Recognition of a charged and aromatic surface on a DUF982 protein

A surface that mixes charged groups with aromatic rings poses a double problem: a partner must cover the nonpolar parts without stranding the charges away from water. The DUF982 domain-containing protein from Mesorhizobium presents such a site, where a loop rich in arginine leads into a helix bearing tryptophan, histidine, leucine and glutamate. Its partner here is a 64-residue minibinder. All structures and binding effects are computed, with a model's assessment of the interface standing in for measurement.

The target sequence is: MASLWFVPPVFVKTETEGARHGCSNARAALEQLKTWTRRGPHWHKAWTLCLSALEGDPIDPHVIRKAFVAAAKEAEMYLSPE

The starting binder is: MSIEELIFSLPPTDEGEKRLMDLAEAVLSDKAFKRFMKWYGKNGLKKSFEEIKEEFIKILEEDQ

The predicted pose of the binder on its target:
Amino acid sequence: MASLWFVPPVFVKTETEGARHGCSNARAALEQLKTWTRRGPHWHKAWTLCLSALEGDPIDPHVIRKAFVAAAKEAEMYLSPE
Amino acid sequence: MSIEELIFSLPPTDEGEKRLMDLAEAVLSDKAFKRFMKWYGKNGLKKSFEEIKEEFIKILEEDQ
Repeated sequence: MASLWFVPPVFVKTETEGARHGCSNARAALEQLKTWTRRGPHWHKAWTLCLSALEGDPIDPHVIRKAFVAAAKEAEMYLSPE
Repeated sequence: MSIEELIFSLPPTDEGEKRLMDLAEAVLSDKAFKRFMKWYGKNGLKKSFEEIKEEFIKILEEDQ
């Protein structure tokens, strides 16, 4: 599966304040989505796209990354790159 | 308490829904959990929490 990487990675908050986690692909994104309690429309879109990608559907990683960023912002877990 | 009783005790909140998904991951086989995850991604926003519980129970019964 060519071009599966998020470029750049998406950084999200962890349970530890001040710590961050870098998500570089759909599998990493799916694991983060499981840990979040806020599950609105952006969460469900990202969830569905990540699952489809892991089943081998040819989804542009940029599309998945964008959906995951929106889900992270919805859950207030997103960390802007600095 | 039974699995079904635990499921029906979960509150209709974001945290209750997360706990339902955590429970599903713990008790379903990998195949059944993937089935539930796919269903949930497509249906979770448009179904009531009670309907989500019912789907989990359906999948759980078929997994046994």

The binder's second helix meets the target from Lys34 to Arg39, while its third helix runs along the stretch from Gly40 to Glu55. Each variant is made from, and compared with, the best design so far, called the template. Substitutions are always in the binder.

The first variant combines Asp14 to Glu with Glu15 to Gln, and it ranks higher. Asp14 rests on target Thr37, whereas the longer Glu14 lies against target Arg38 and forms a salt bridge with it. Residue 15 only grazes Thr37 in either form. Binder Glu25 also settles against target Lys34, already its salt-bridge partner. The new ion pair is a plausible benefit, but the two substitutions cannot be credited separately. Both enter the template.

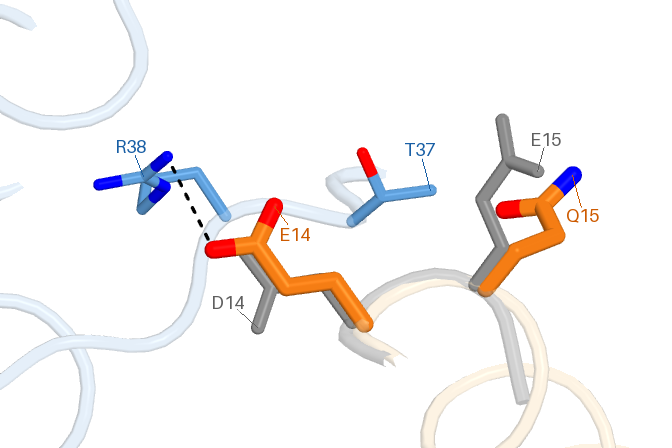
Asp14 to Glu and Glu15 to Gln near target Thr37 and Arg38, with old side chains in gray, new ones in orange and target residues in blue. The close-ups each come from a single predicted structure, whose polar contacts are dashed; only those that persist from model to model count as bonds in the text.

With Glu25 to Ala, predicted affinity falls sharply, and the model cannot place the binder with confidence. A methyl group can neither pair with the charge of target Lys34 nor cover much of its chain, which suggests that the glutamate helps to fix the binder in position.

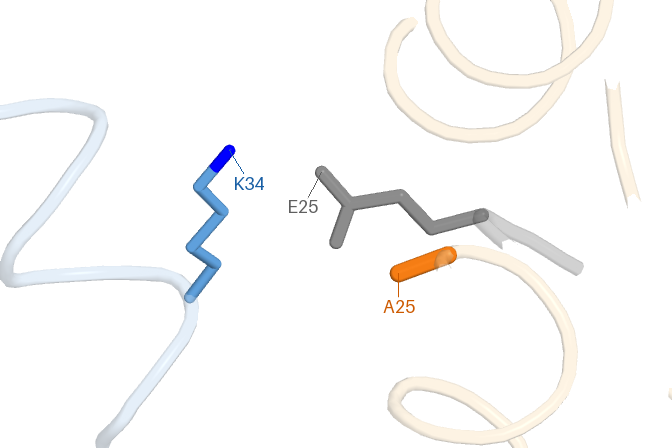
Glu25 to Ala beside target Lys34.

Lys18 to Phe ranks far lower. In the template, this lysine lies against target Thr35, Thr37 and Arg39. The variant has no reliable docked structure, but a rigid ring is probably a poor replacement for a flexible, charge-tipped chain along this polar stretch.

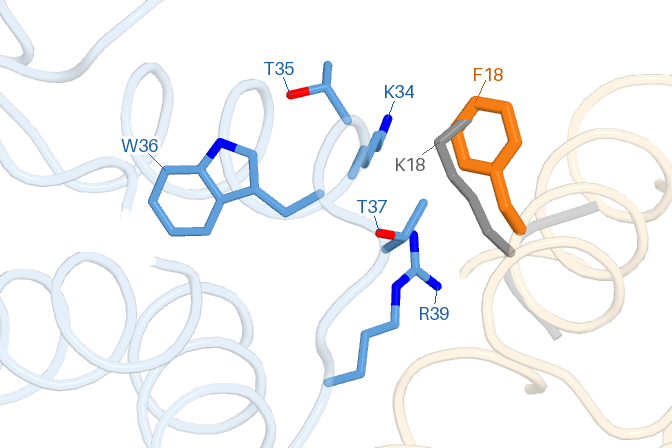
Lys18 to Phe, laid onto the earlier design's pose, with target Lys34 through Thr37 and Arg39.

Tyr40 to Trp is expected to give a much weaker binder. The tyrosine sits against target Trp43 and, in the starting complex, also contacts His44 and makes a backbone hydrogen bond with it. Tryptophan keeps the aromatic character, yet the binding mode becomes uncertain. Its wider ring system may not fit the space, or the tyrosine hydroxyl may be missed.

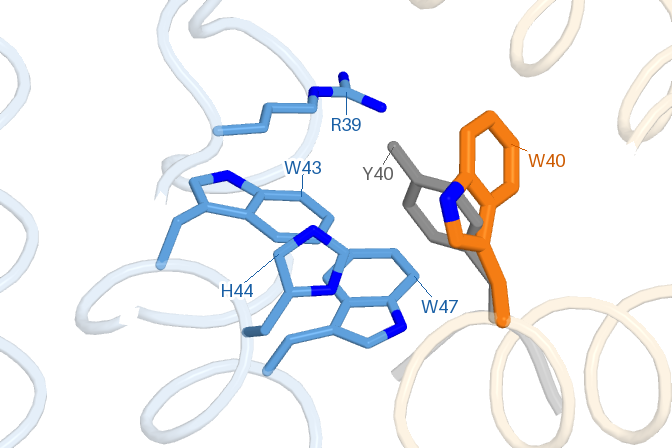
Tyr40 to Trp, superimposed on the earlier pose, among target Arg39, Trp43, His44 and Trp47.

When Lys38 is changed to Trp, predicted affinity rises greatly. The lysine engages only target Glu55, through packing and a salt bridge. The indole spreads over Thr48, Leu51, Ser52 and Glu55, covering successive turns of the target helix. Glu55 keeps a charged partner, because the binder's own Lys34 now pairs with it. The gain probably comes from burying more surface while preserving an ion pair, and Trp38 joins the template.

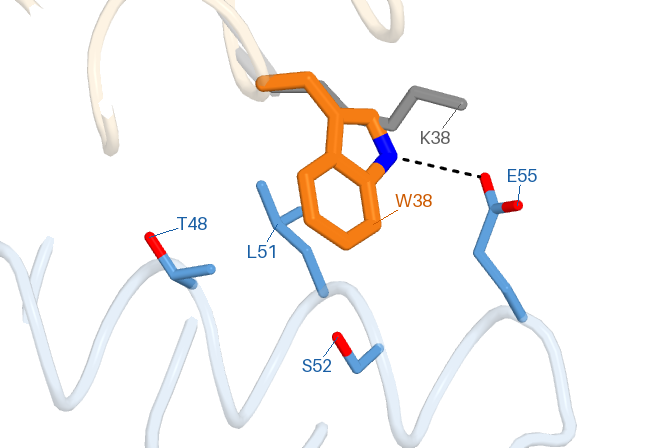
Lys38 to Trp against target Thr48, Leu51, Ser52 and Glu55.

Gly44 to Asp is predicted to be very harmful. The glycine just brushes target His44, and no dependable complex emerges with aspartate in its place. A side chain may crowd the histidine, or it may disturb a backbone shape near the end of the binder helix that glycine adopts easily.

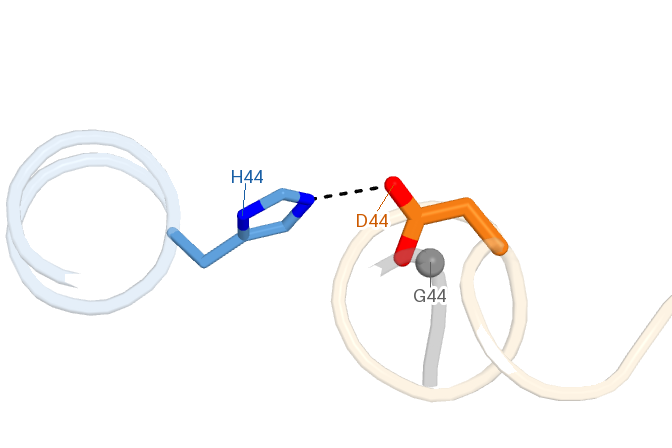
Gly44 to Asp next to target His44.

A variant carrying Glu25 to Val and Met37 to Lys ranks much lower, with no well-defined placement. Valine gives up the salt bridge to target Lys34. Met37 packs against target Trp47 and Leu51, with a backbone hydrogen bond to Trp47, so lysine would bring a charge to a nonpolar patch. Since losing Glu25 is already costly alone, the share due to Lys37 is unknown.

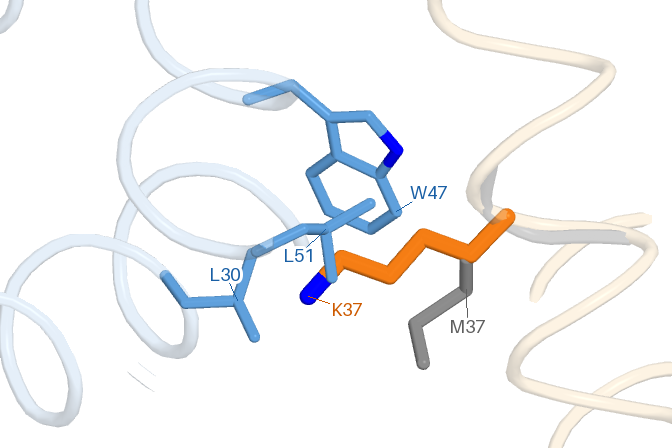
Met37 to Lys, laid onto the earlier pose, near target Leu30, Trp47 and Leu51.

Glu50 to Asp leaves predicted affinity essentially unchanged. Neither residue makes lasting contact with the target from this position in the fourth helix, and the charge is conserved. The template keeps Glu50.

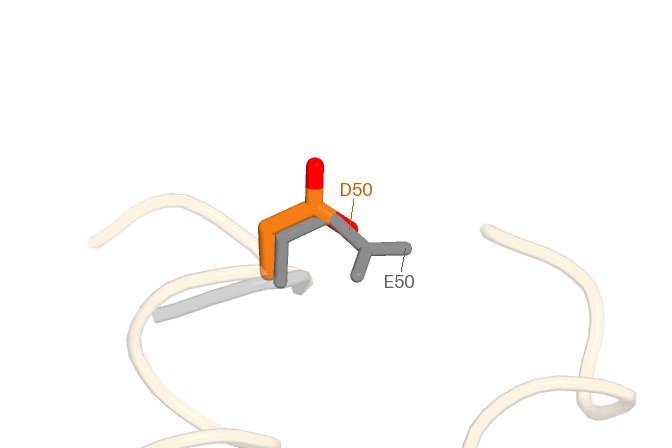
Glu50 to Asp, with no target residue close enough to be drawn.

Returning Glu14 to Asp is predicted to be harmless, ranking about level with the template. Glu14 now touches both target Thr37 and Arg38, and the shorter aspartate keeps Thr37 while losing Arg38 and its salt bridge. That ion pair therefore seems dispensable, at least with Trp38 present, which cautions against crediting it for the first variant's gain. Glu14 stays.

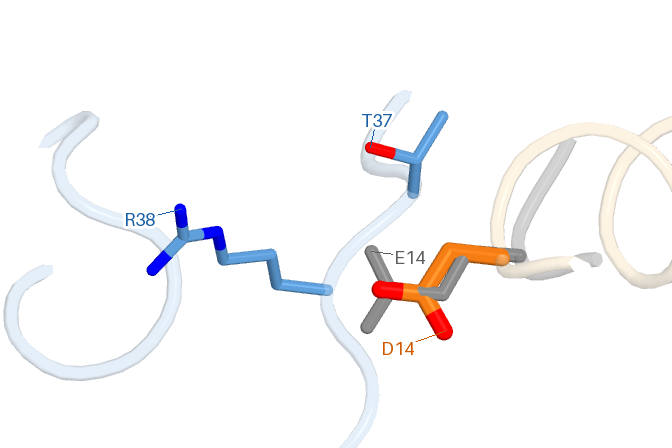
Glu14 to Asp beside target Thr37 and Arg38.

For Lys18 to Gln together with Met37 to Glu, predicted affinity is far lower, and the docking is uncertain. Glutamine offers target Thr35, Thr37 and Arg39 a shorter, neutral chain, while glutamate would set a carboxylate against Trp47 and Leu51. Either could account for the loss.

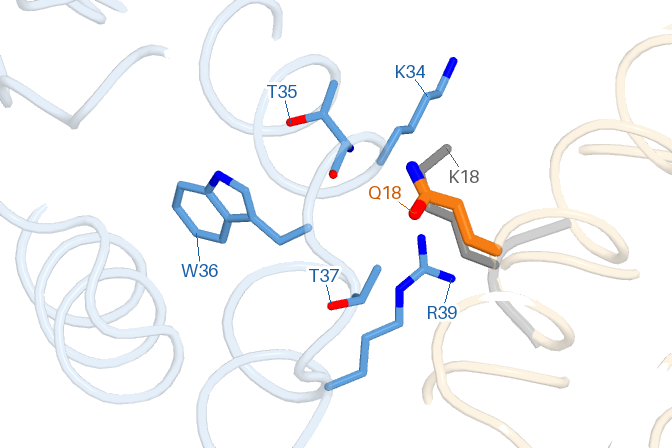
Lys18 to Gln, superimposed on the earlier pose, with target Lys34 through Thr37 and Arg39.

Pairing Glu14 to Ser with Leu45 to Phe also ranks far lower. Serine removes the acid that reaches target Arg38, and phenylalanine enlarges a residue seated against target Gly40, Pro41 and His44. Without a trustworthy structure, the damage cannot be traced to either site.

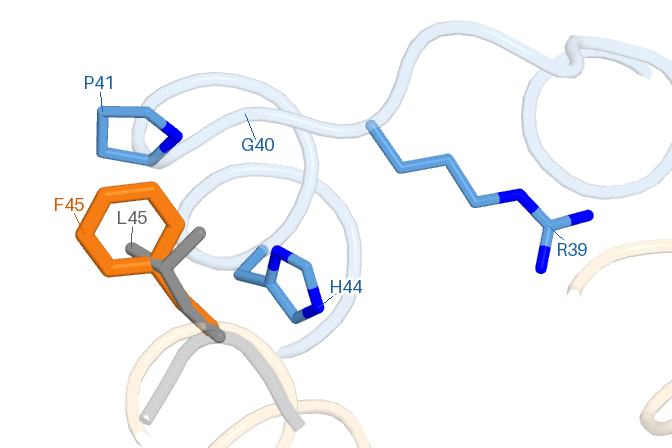
Leu45 to Phe near target Arg39, Gly40, Pro41 and His44.

Gly41 to Glu makes predicted affinity fall steeply. This glycine lies lightly against target His44, Trp47 and Thr48, where the two helices pass close together. The model finds no convincing way to dock the variant, plausibly because there is little room for a side chain, especially a charged one that needs water.

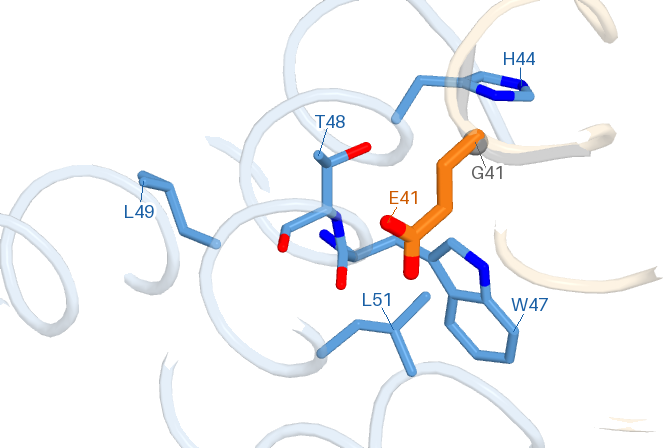
Gly41 to Glu, laid onto the earlier pose, among target His44, Trp47, Thr48, Leu49 and Leu51.

The charge reversal Glu25 to Arg is expected to yield a far weaker binder, again without a settled binding mode. Arginine has the length to reach target Lys34 but would repel it. Taken with alanine and valine, this points to the negative charge as the useful property at position 25.

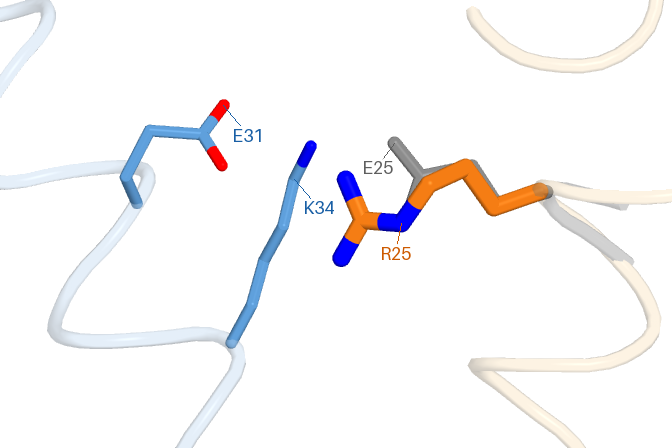
Glu25 to Arg, superimposed on the earlier pose, near target Glu31 and Lys34.

With Met21 to Asn and Leu45 to Gln, the design ranks much lower. Met21 rests on target Trp47, and Leu45 on Gly40, Pro41 and His44. Both substitutions put an amide in place of a nonpolar side chain, which probably makes burial less favorable, but the uncertain structure does not show which matters more.

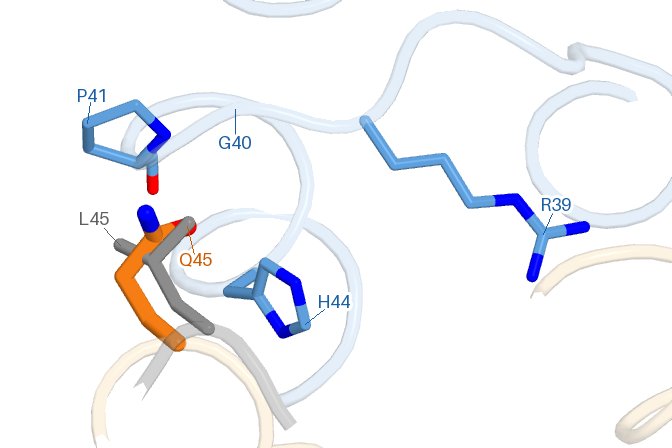
Leu45 to Gln beside target Arg39, Gly40, Pro41 and His44.

Lys18 to Gln combined with Tyr40 to Leu is predicted to be strongly harmful, and the binder cannot be positioned reliably. Besides changing the chain that lies along target Thr35, Thr37 and Arg39, this removes the ring that now sits against Arg39 and Trp43. Leucine lacks the flat face that suits guanidinium and indole groups, although its effect is not isolated here.

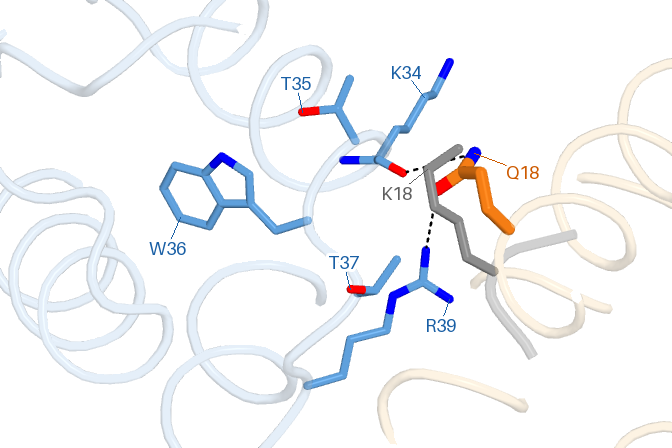
Lys18 to Gln with target Lys34 through Thr37 and Arg39.

Arg19 to Glu ranks higher. Neither side chain holds a steady contact with the target, so the contacts do not explain the result. A more negative second helix might suit the nearby basic residues of the target, but that is conjecture. Glu19 is carried into the template.

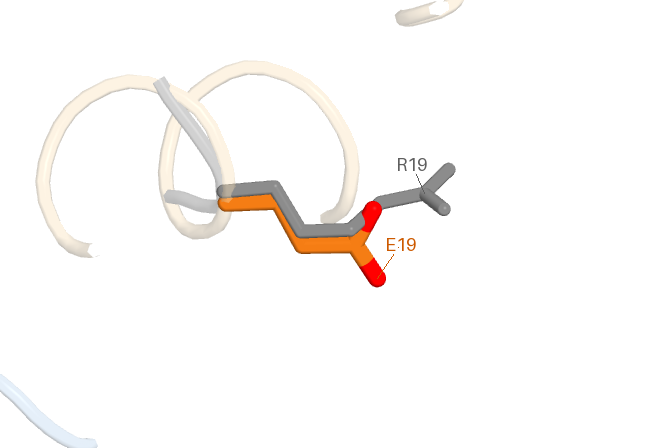
Arg19 to Glu, with no target residue near enough to be shown.

After Lys18 to Asp, predicted affinity is much lower and the complex is poorly defined. An acid might seem a natural partner for target Arg39, yet aspartate is probably too short to lie along Thr35, Thr37 and Arg39 as lysine does. Aromatic, amide and acidic replacements all occur in far poorer variants, suggesting a need for lysine's reach and flexibility, and perhaps its charge.

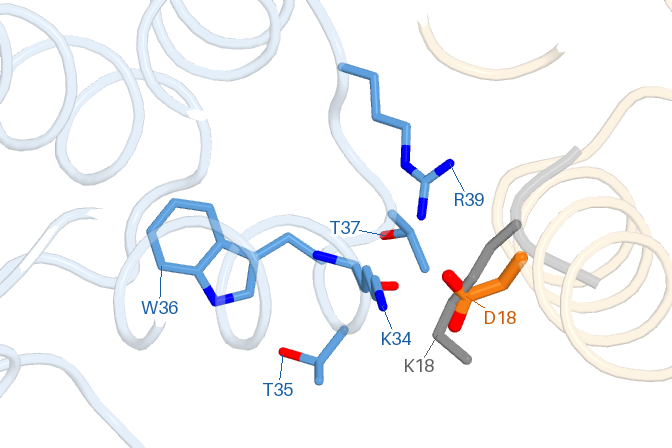
Lys18 to Asp, laid onto the earlier pose, with target Lys34 through Thr37 and Arg39.

Leu45 to Phe, on its own, ranks lower. The ring retains contact with target Pro41 and His44 but loses Gly40, so the branched leucine appears to fit the start of this helix better. The penalty is milder than when Ser14 accompanies it, hinting that serine adds to that loss, although the templates differ at position 19.

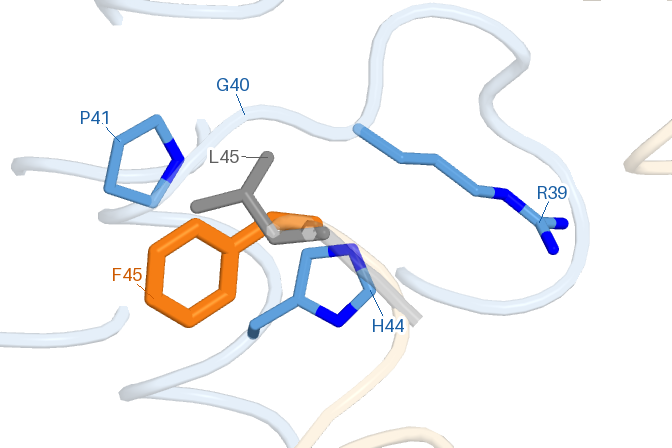
Leu45 to Phe against target Arg39, Gly40, Pro41 and His44.

Reverting Trp38 to Lys makes predicted affinity fall sharply. Lysine recovers its salt bridge with target Glu55 but abandons Thr48, Leu51 and Ser52. Binder Lys34 loses its pairing with Glu55, and binder Tyr40 its contact with target Arg39. Hydrogen bonds appear from binder Gln15 to target Thr37 and from the backbone of binder Gly41 to target Thr48, but they evidently do not compensate. The reversal supports the value of broad packing here, and Trp38 stays.

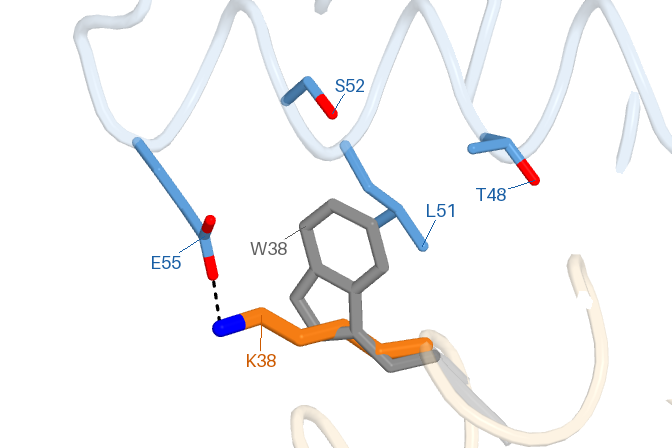
Trp38 to Lys beside target Thr48, Leu51, Ser52 and Glu55.

The best design overall carries Asp14 to Glu, Glu15 to Gln, Arg19 to Glu and Lys38 to Trp. It ranks far higher than the starting binder, and its interface is predicted with confidence.

Its sequence is: MSIEELIFSLPPTEQGEKELMDLAEAVLSDKAFKRFMWWYGKNGLKKSFEEIKEEFIKILEEDQ

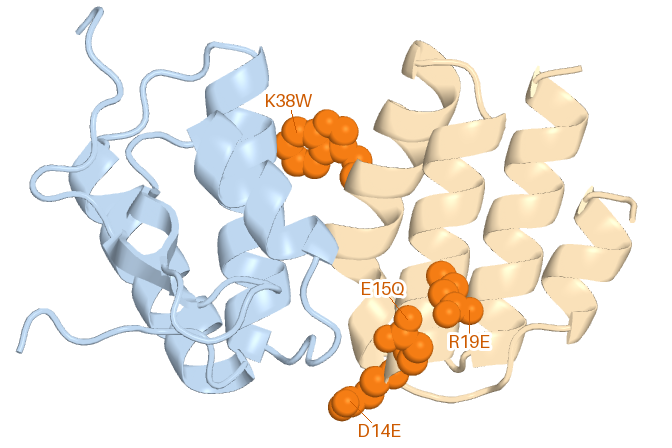
The whole final complex, with the target in pale blue, the binder in pale orange and side chains that differ from the start as orange spheres.

Against this target, the predictions favor tryptophan at binder position 38 to cover target Thr48, Leu51, Ser52 and Glu55, with binder Lys34 supplying the counter-charge to Glu55. They favor an acid at position 25 facing target Lys34, lysine at 18 along Thr35, Thr37 and Arg39, tyrosine at 40 against Arg39 and Trp43, and leucine at 45 against Gly40, Pro41 and His44. Methionines at 21 and 37 suit the patch around target Trp47, though that evidence comes only from paired substitutions. Position 14 accepts either acid, and glutamate is preferred to arginine at 19 without a direct contact. The predictions argue against removing or reversing the charge at 25, replacing Lys18 with a ring or a short acid, placing larger rings at 40 or 45, and putting acidic side chains in place of Gly41 or Gly44, where the binder passes close to the target helix.